# An acidic helical minibinder against the protein component of ribonuclease P

The starting design is a 63-residue minibinder with two helices, the first rich in acidic side chains. It lies against a strongly basic target, the protein component of ribonuclease P from Saprospiraceae. All structures and outcomes here are computed predictions, presumably reasonable guesses but not measured results.

Target: MKRPFSFPKSQRLKNPLSISILFQSGDNVFSYPVKMVFSFEADPVCHPSFKAAVSVPKKSFKKAVDRNRLKRHMREAIRLNQSLIPVREGHTLRFIIIYAAREVLPAQQIHKAVRYLFEKLNKDEN

Starting design: HRDRDEFREELEDVFEDLFEDFLEDFRKEIKERGTSAEINRILEKAYMEYLREMFREFIKSFQ

The first helix makes most of the contacts. Its L11, V14, F15 and L18 cover a hydrophobic patch around target I19 and F23, while its carboxylates pair with lysines and arginines nearby. The second helix and the tail rest on the target helix running from P16 to Q24. Each mutant is made from, and compared with, the best design so far, called the incumbent.

## The charged rim and the second helix

The first mutant changes D to F at position 25, where the aspartate forms a salt bridge with target R12. It is expected to be a weaker binder, and the starting design stays. The model cannot place the mutant reliably, but a phenyl ring is probably a poor substitute for a carboxylate among basic side chains.

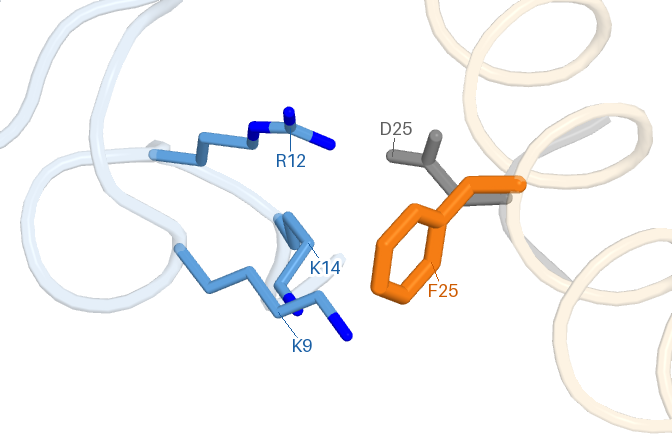
D to F at position 25 near target K9, R12 and K14, with the old side chain gray, the new one orange and target residues blue. The close-ups each come from a single predicted structure, whose polar contacts are dashed; the text counts only contacts that most of the models share.

The next mutant combines E to Q at position 9, E to K at 20, E to D at 29 and F to P at 58. E9 pairs with target K59, E20 with target K58 and R67, and E29 with target K14, while F58 lies against target S20 and Q24. The set is predicted to impair binding and is dropped. No trustworthy pose emerges. Lysine at 20 would face like charges and proline could disrupt the second helix, though neither can be singled out.

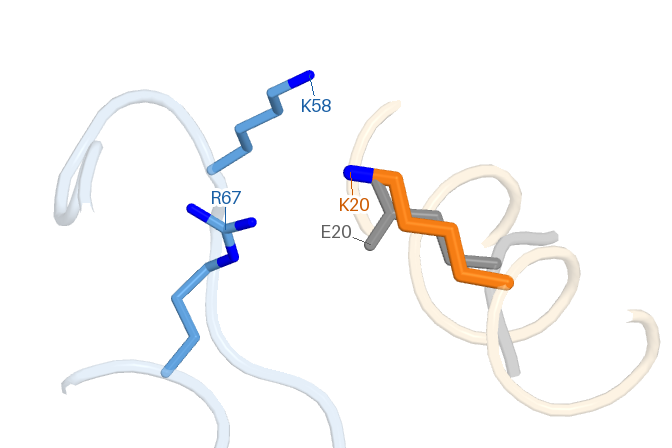
E to K at position 20, with target K58 and R67.

Another mutant changes F to D at position 22, I to R at 39, F to Y at 55 and F to V at 58. F22 rests on target K14 and I19, and F58 on target S20 and Q24; I39 and F55 have no lasting target contact. This is expected to be a stronger binder, and all four mutations pass into the new incumbent. D22 forms a salt bridge with target K14, which loses its pairing with binder E29. Y55 and V58 both meet target P16, V58 also touches target L17, and R39 remains out of contact. Better charge matching and a closer fit around the proline are plausible causes, but their shares are unknown.

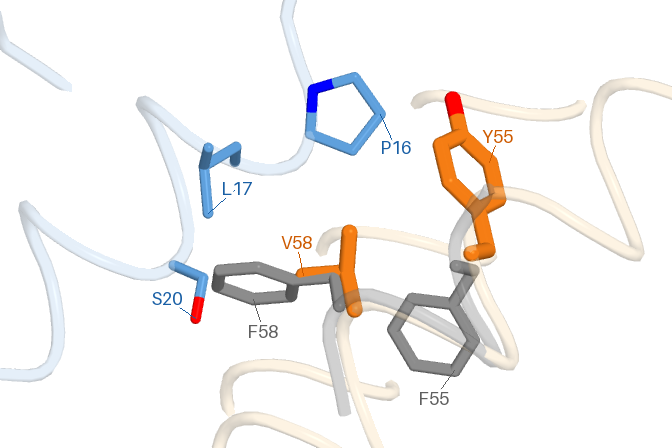
F to V at position 58 and F to Y at 55, with the old binder laid onto the new pose near target P16, L17 and S20.

## The middle of the first helix

Here E goes to Q at position 10, L to F at 11, D to W at 17 and F to V at 62. E10 touches target F23 and pairs with target K35, L11 covers target I19, S20 and F23, and F62 meets target Q24. D17 hydrogen-bonds to target S55 and the backbone of target V56, and pairs with target K71. The combination is predicted to be severely deleterious. With no dependable pose, the cause is a guess, but tryptophan seems too large for the polar site at 17 and cannot reproduce its bonds.

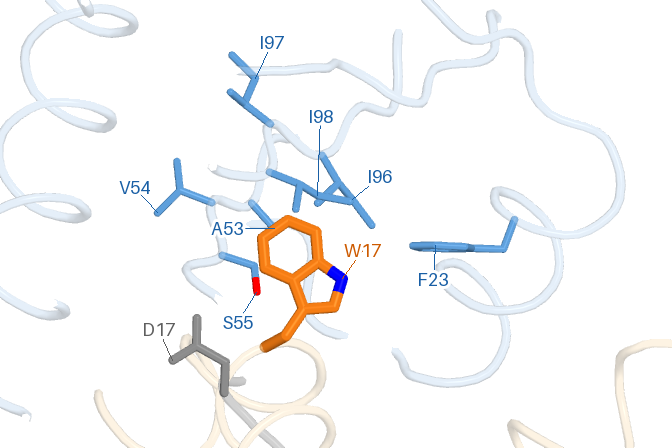
D to W at position 17, with the mutant laid onto the earlier design's pose near target A53, V54, S55 and I96.

The following mutant carries F to S at position 15, L to F at 18, M to V at 54 and V to T at 58. F15 lies on target P16 and I19, L18 grazes target I19, A53 and V54, and M54 and V58 both touch target P16, with V58 also reaching target L17. The set is predicted to be neutral, so the incumbent stands. S15 loses contact, whereas F18 settles against target K14, I19 and A53. Binder V54 and T58 keep hold of the proline, and the backbone of T58 hydrogen-bonds to target S20. The salt bridges of D22 and D25 disappear as binder E9 regains target K59, so gains and losses may simply cancel.

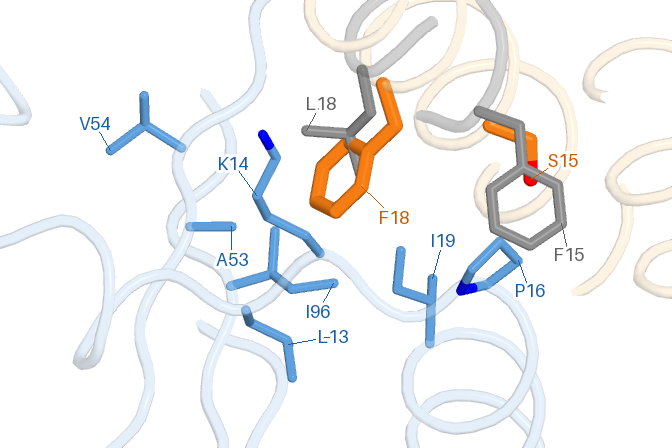
L to F at position 18 and F to S at 15, near target K14, P16, I19 and A53.

D to L at position 17 comes next, with E to K at 20 and Y to W at 55. These replace the aspartate bonded to target S55, V56 and K71, the glutamate paired with target K58 and R67, and the tyrosine on target P16. The mutant is expected to be a much weaker binder, and its placement is uncertain. Losing neighboring carboxylates and adding a positive charge probably suits this basic surface badly.

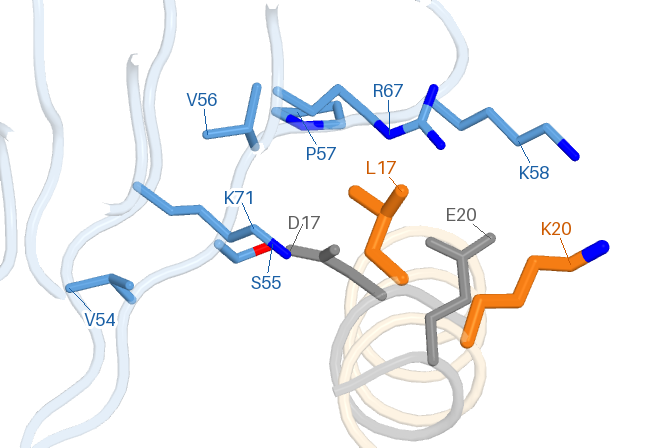
D to L at position 17 and E to K at 20, near target S55, V56, K58, R67 and K71.

## Around target F23 and the neighboring polar sites

A single mutation, F to R at position 7, replaces a ring that only brushes target F23. It is predicted to improve binding greatly, and this mutant becomes the incumbent. R7 hydrogen-bonds to the backbone of target F23 and Q24, and binder F62 gains contact with target F23. Carbonyl oxygens are often exposed where a helix ends, which may explain why a positive hydrogen-bond donor suits this spot on an otherwise basic target.

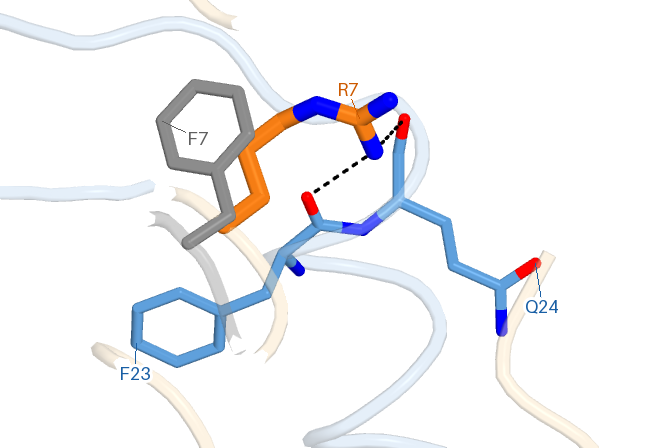
F to R at position 7, with target F23 and Q24.

The next set is R to N at position 2, E to D at 20, E to Q at 29 and F to A at 62. R2 and E29 merely skim target N28 and K9, respectively; E20 pairs with target K58 and R67, and F62 covers target F23 and Q24. Together these mutations are expected to hurt badly. D20 keeps its salt bridges, N2 and Q29 make no lasting contact, and A62 hardly reaches the target. R7 also loses its bond to target Q24, and D22 its pairing with target K14. Removal of the ring at 62 is a reasonable suspect, though it is not tested alone.

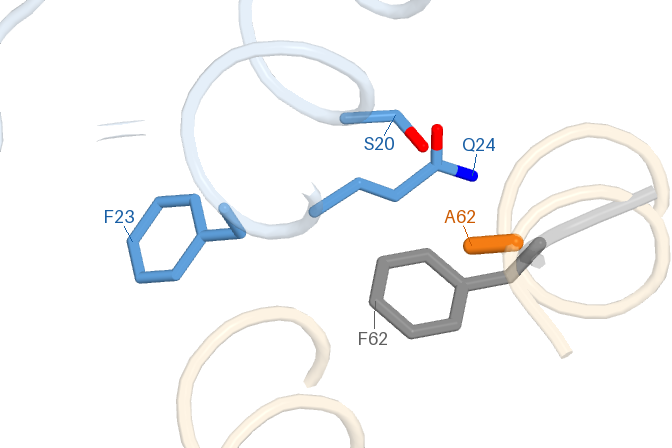
F to A at position 62, with target S20, F23 and Q24.

Another mutant changes E to A at position 10, F to Q at 15 and D to N at 17. The old residues hold, in turn, target F23 and K35, target P16 and I19, and target S55, V56 and K71. The result is predicted to be very harmful. A10 still touches target F23 but cannot form a salt bridge, and Q15 trades hydrophobic contact for a bond to the backbone of target P16. N17 hydrogen-bonds to target K71 and the V56 backbone, while R7 loses its bond to target F23. Since asparagine nearly matches aspartate in shape, the lost charges may matter more than fit.

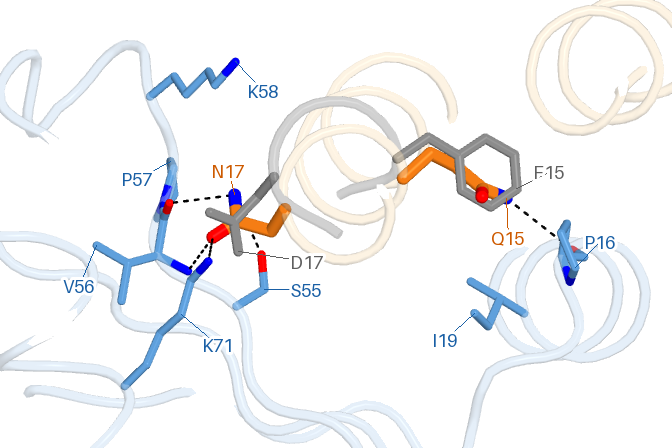
D to N at position 17 and F to Q at 15, near target P16, I19, S55, V56 and K71.

V to L at position 14 alters a residue nestled against target F23, S55 and I96. Although chemically conservative, it is predicted to impair binding sharply. L14 keeps target F23 and I96 but loses S55; R7 lets go of target Q24, and F62 of target F23. The longer side chain probably fits poorly and shifts the contacts around it.

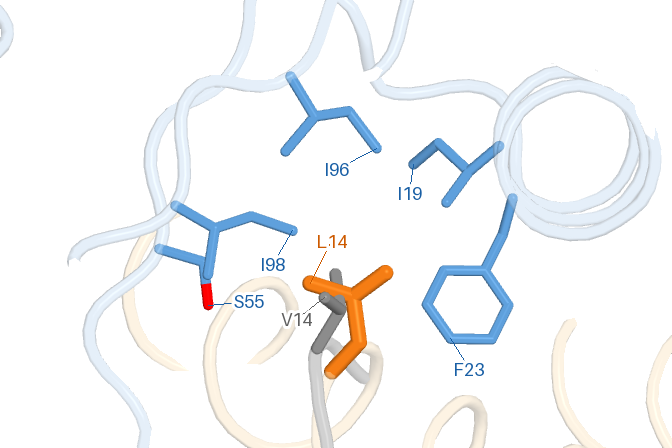
V to L at position 14, among target I19, F23, S55, I96 and I98.

R to Q at position 2 is then combined with D to Q at 21 and F to T at 62. R2 grazes target N28, D21 pairs with target K71 and R75, and F62 lies on target F23 and Q24. A far weaker binder is expected. Q2 only skims target K35, Q21 hydrogen-bonds to target R75 and the backbone of target V54, and T62 bonds to target S20. These neutral hydrogen bonds apparently do not repay the loss of salt bridges and aromatic contact.

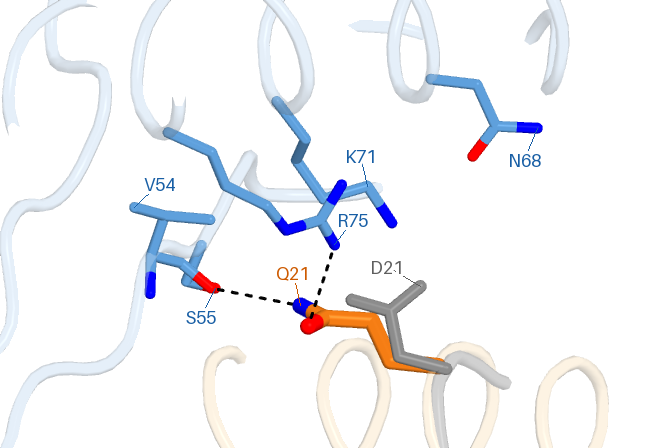
D to Q at position 21, near target V54, K71 and R75.

The following mutant has D to I at position 17, D to W at 21, D to R at 22 and V to T at 58. The aspartates pair with target K71, R75 and K14, and the valine touches target P16 and L17. This set is predicted to be strongly deleterious, and the model finds no convincing arrangement. T58 appeared earlier in a neutral mutant, so suspicion falls mainly on the loss of the acidic cluster.

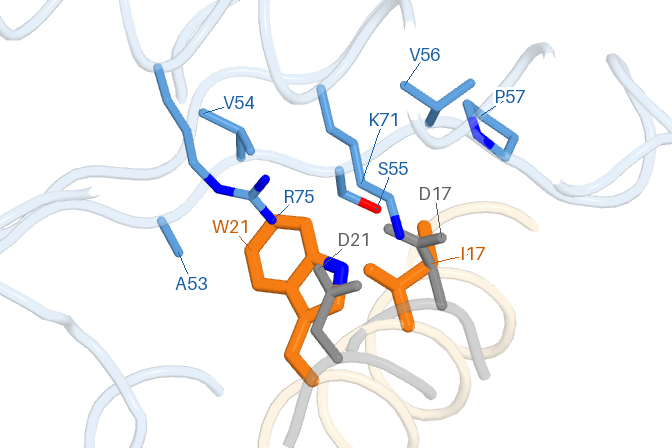
D to I at position 17 and D to W at 21, with the mutant laid onto the earlier design's pose near target S55, V56, K71 and R75.

R to L at position 7 replaces the arginine bonded to the backbone of target F23 and Q24. The change is expected to hurt, and R7 stays. Leucine makes only glancing contact with target F23, and binder F62 loses that residue. Like the original phenylalanine, leucine offers the carbonyls neither charge nor a side-chain donor, which may explain its showing.

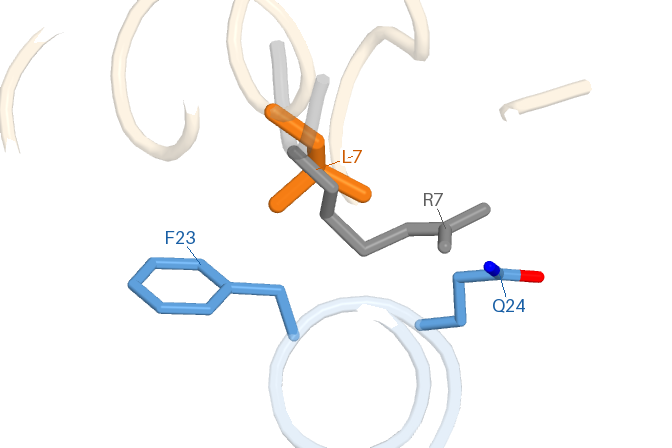
R to L at position 7, with target F23 and Q24.

## The margins of the interface

H to S at position 1, K to W at 28 and Y to A at 50 all alter residues without steady target contact in the incumbent. The combination is predicted to be beneficial, and all three mutations are carried forward. W28 lies against target R3 and P4, and binder E29 gains contact with target K9, while S1 and A50 stay clear. An indole can stack against both arginine and proline, making W28 the likeliest contributor, though no mutant isolates it.

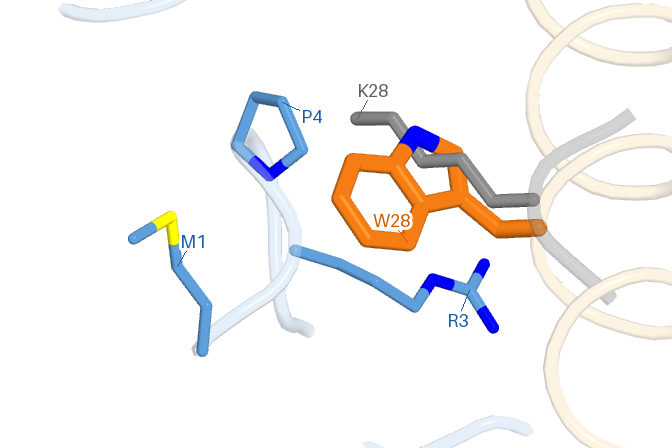
K to W at position 28, with target M1, R3 and P4.

D to E at position 13 lengthens a side chain that touches target K59 and forms a salt bridge with it. The mutation is predicted to be harmless but brings no gain, so D13 remains. E13 keeps both interactions, although E29 slips from target K9. The flexible lysine can presumably accommodate either length.

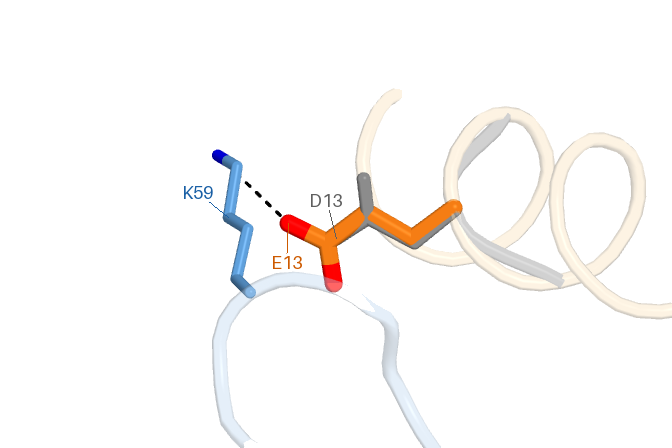
D to E at position 13, with target K59.

The same D to E at position 13 is then joined by R to K at 7 and E to K at 49. D13 pairs with target K59, R7 bonds to the backbone of target F23 and Q24, and E49 has no regular partner. The set is predicted to be neutral and is not adopted. E13 keeps its salt bridge, K49 stays out of contact, and K7 only brushes the arginine's former partners. Positive charge at 7 may therefore matter more than the exact hydrogen bonds, although the accompanying mutations leave this uncertain.

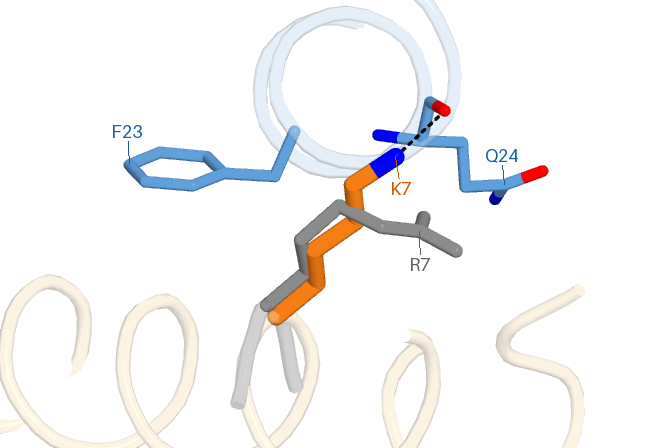
R to K at position 7, with target F23 and Q24.

E to R at position 57 reverses the charge of a second-helix residue that does not engage the target. It is expected neither to help nor to hurt, and the incumbent is retained. R57 also finds no partner, which probably explains the indifference; E29 again loses its contact with target K9.

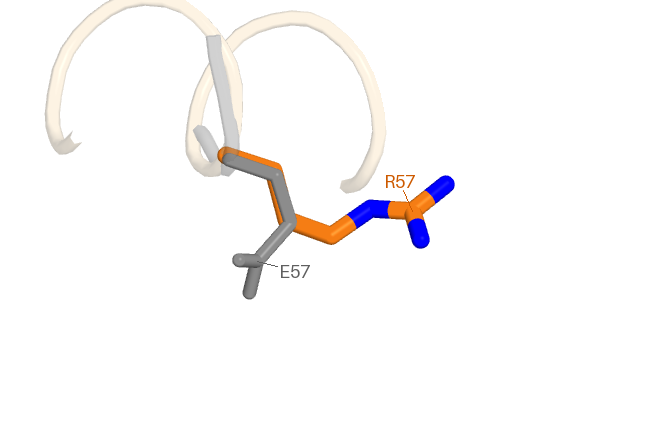
E to R at position 57, with no target residue close enough to be drawn.

## What the target wants

The best design overall is the incumbent that introduced W28. Relative to the start it carries S1, R7, D22, W28, R39, A50, Y55 and V58. Its interface is modelled with confidence, and it is expected to be a much stronger binder.

Final design: SRDRDERREELEDVFEDLFEDDLEDFRWEIKERGTSAERNRILEKAYMEALREMYREVIKSFQ

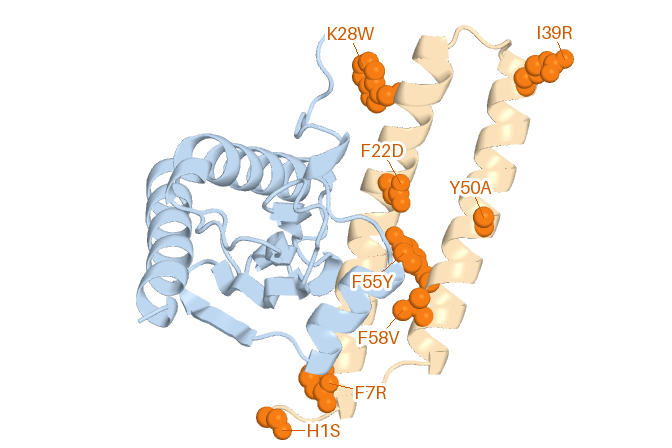
The whole final complex, with the target pale blue, the binder pale orange and side chains that differ from the start as orange spheres.

The predictions favor a first helix that presents carboxylates to the target's basic residues. Binder D17 and D21 serve the site around target S55, K71 and R75, E20 meets target K58, and D22 and D25 face target K14 and R12. Binder E10 pairs with target K35, and either acid serves at 13 opposite target K59. Every mutant that removes the negative charge at 17, 20 or 21 is predicted to bind more weakly, although each carries other mutations too.

Around target F23, the predictions favor a precise fit: valine at 14 and, on less direct evidence, leucine at 11 and phenylalanine at 62. Position 7 does best with a long, positive side chain directed at the target backbone, and arginine there is the clearest individual gain. F15, M54, Y55 and V58 enclose target P16 in an arrangement that tolerates some variation, while W28 extends the interface to target R3 and P4.

The changes to avoid, on these predictions, are neutral or positive replacements in the central acidic cluster, phenylalanine at 25, leucine at 14, hydrophobic residues at 7 and small residues at 62. Charge appears to matter according to where it sits, since reversing it at 57, away from the target, makes no predicted difference.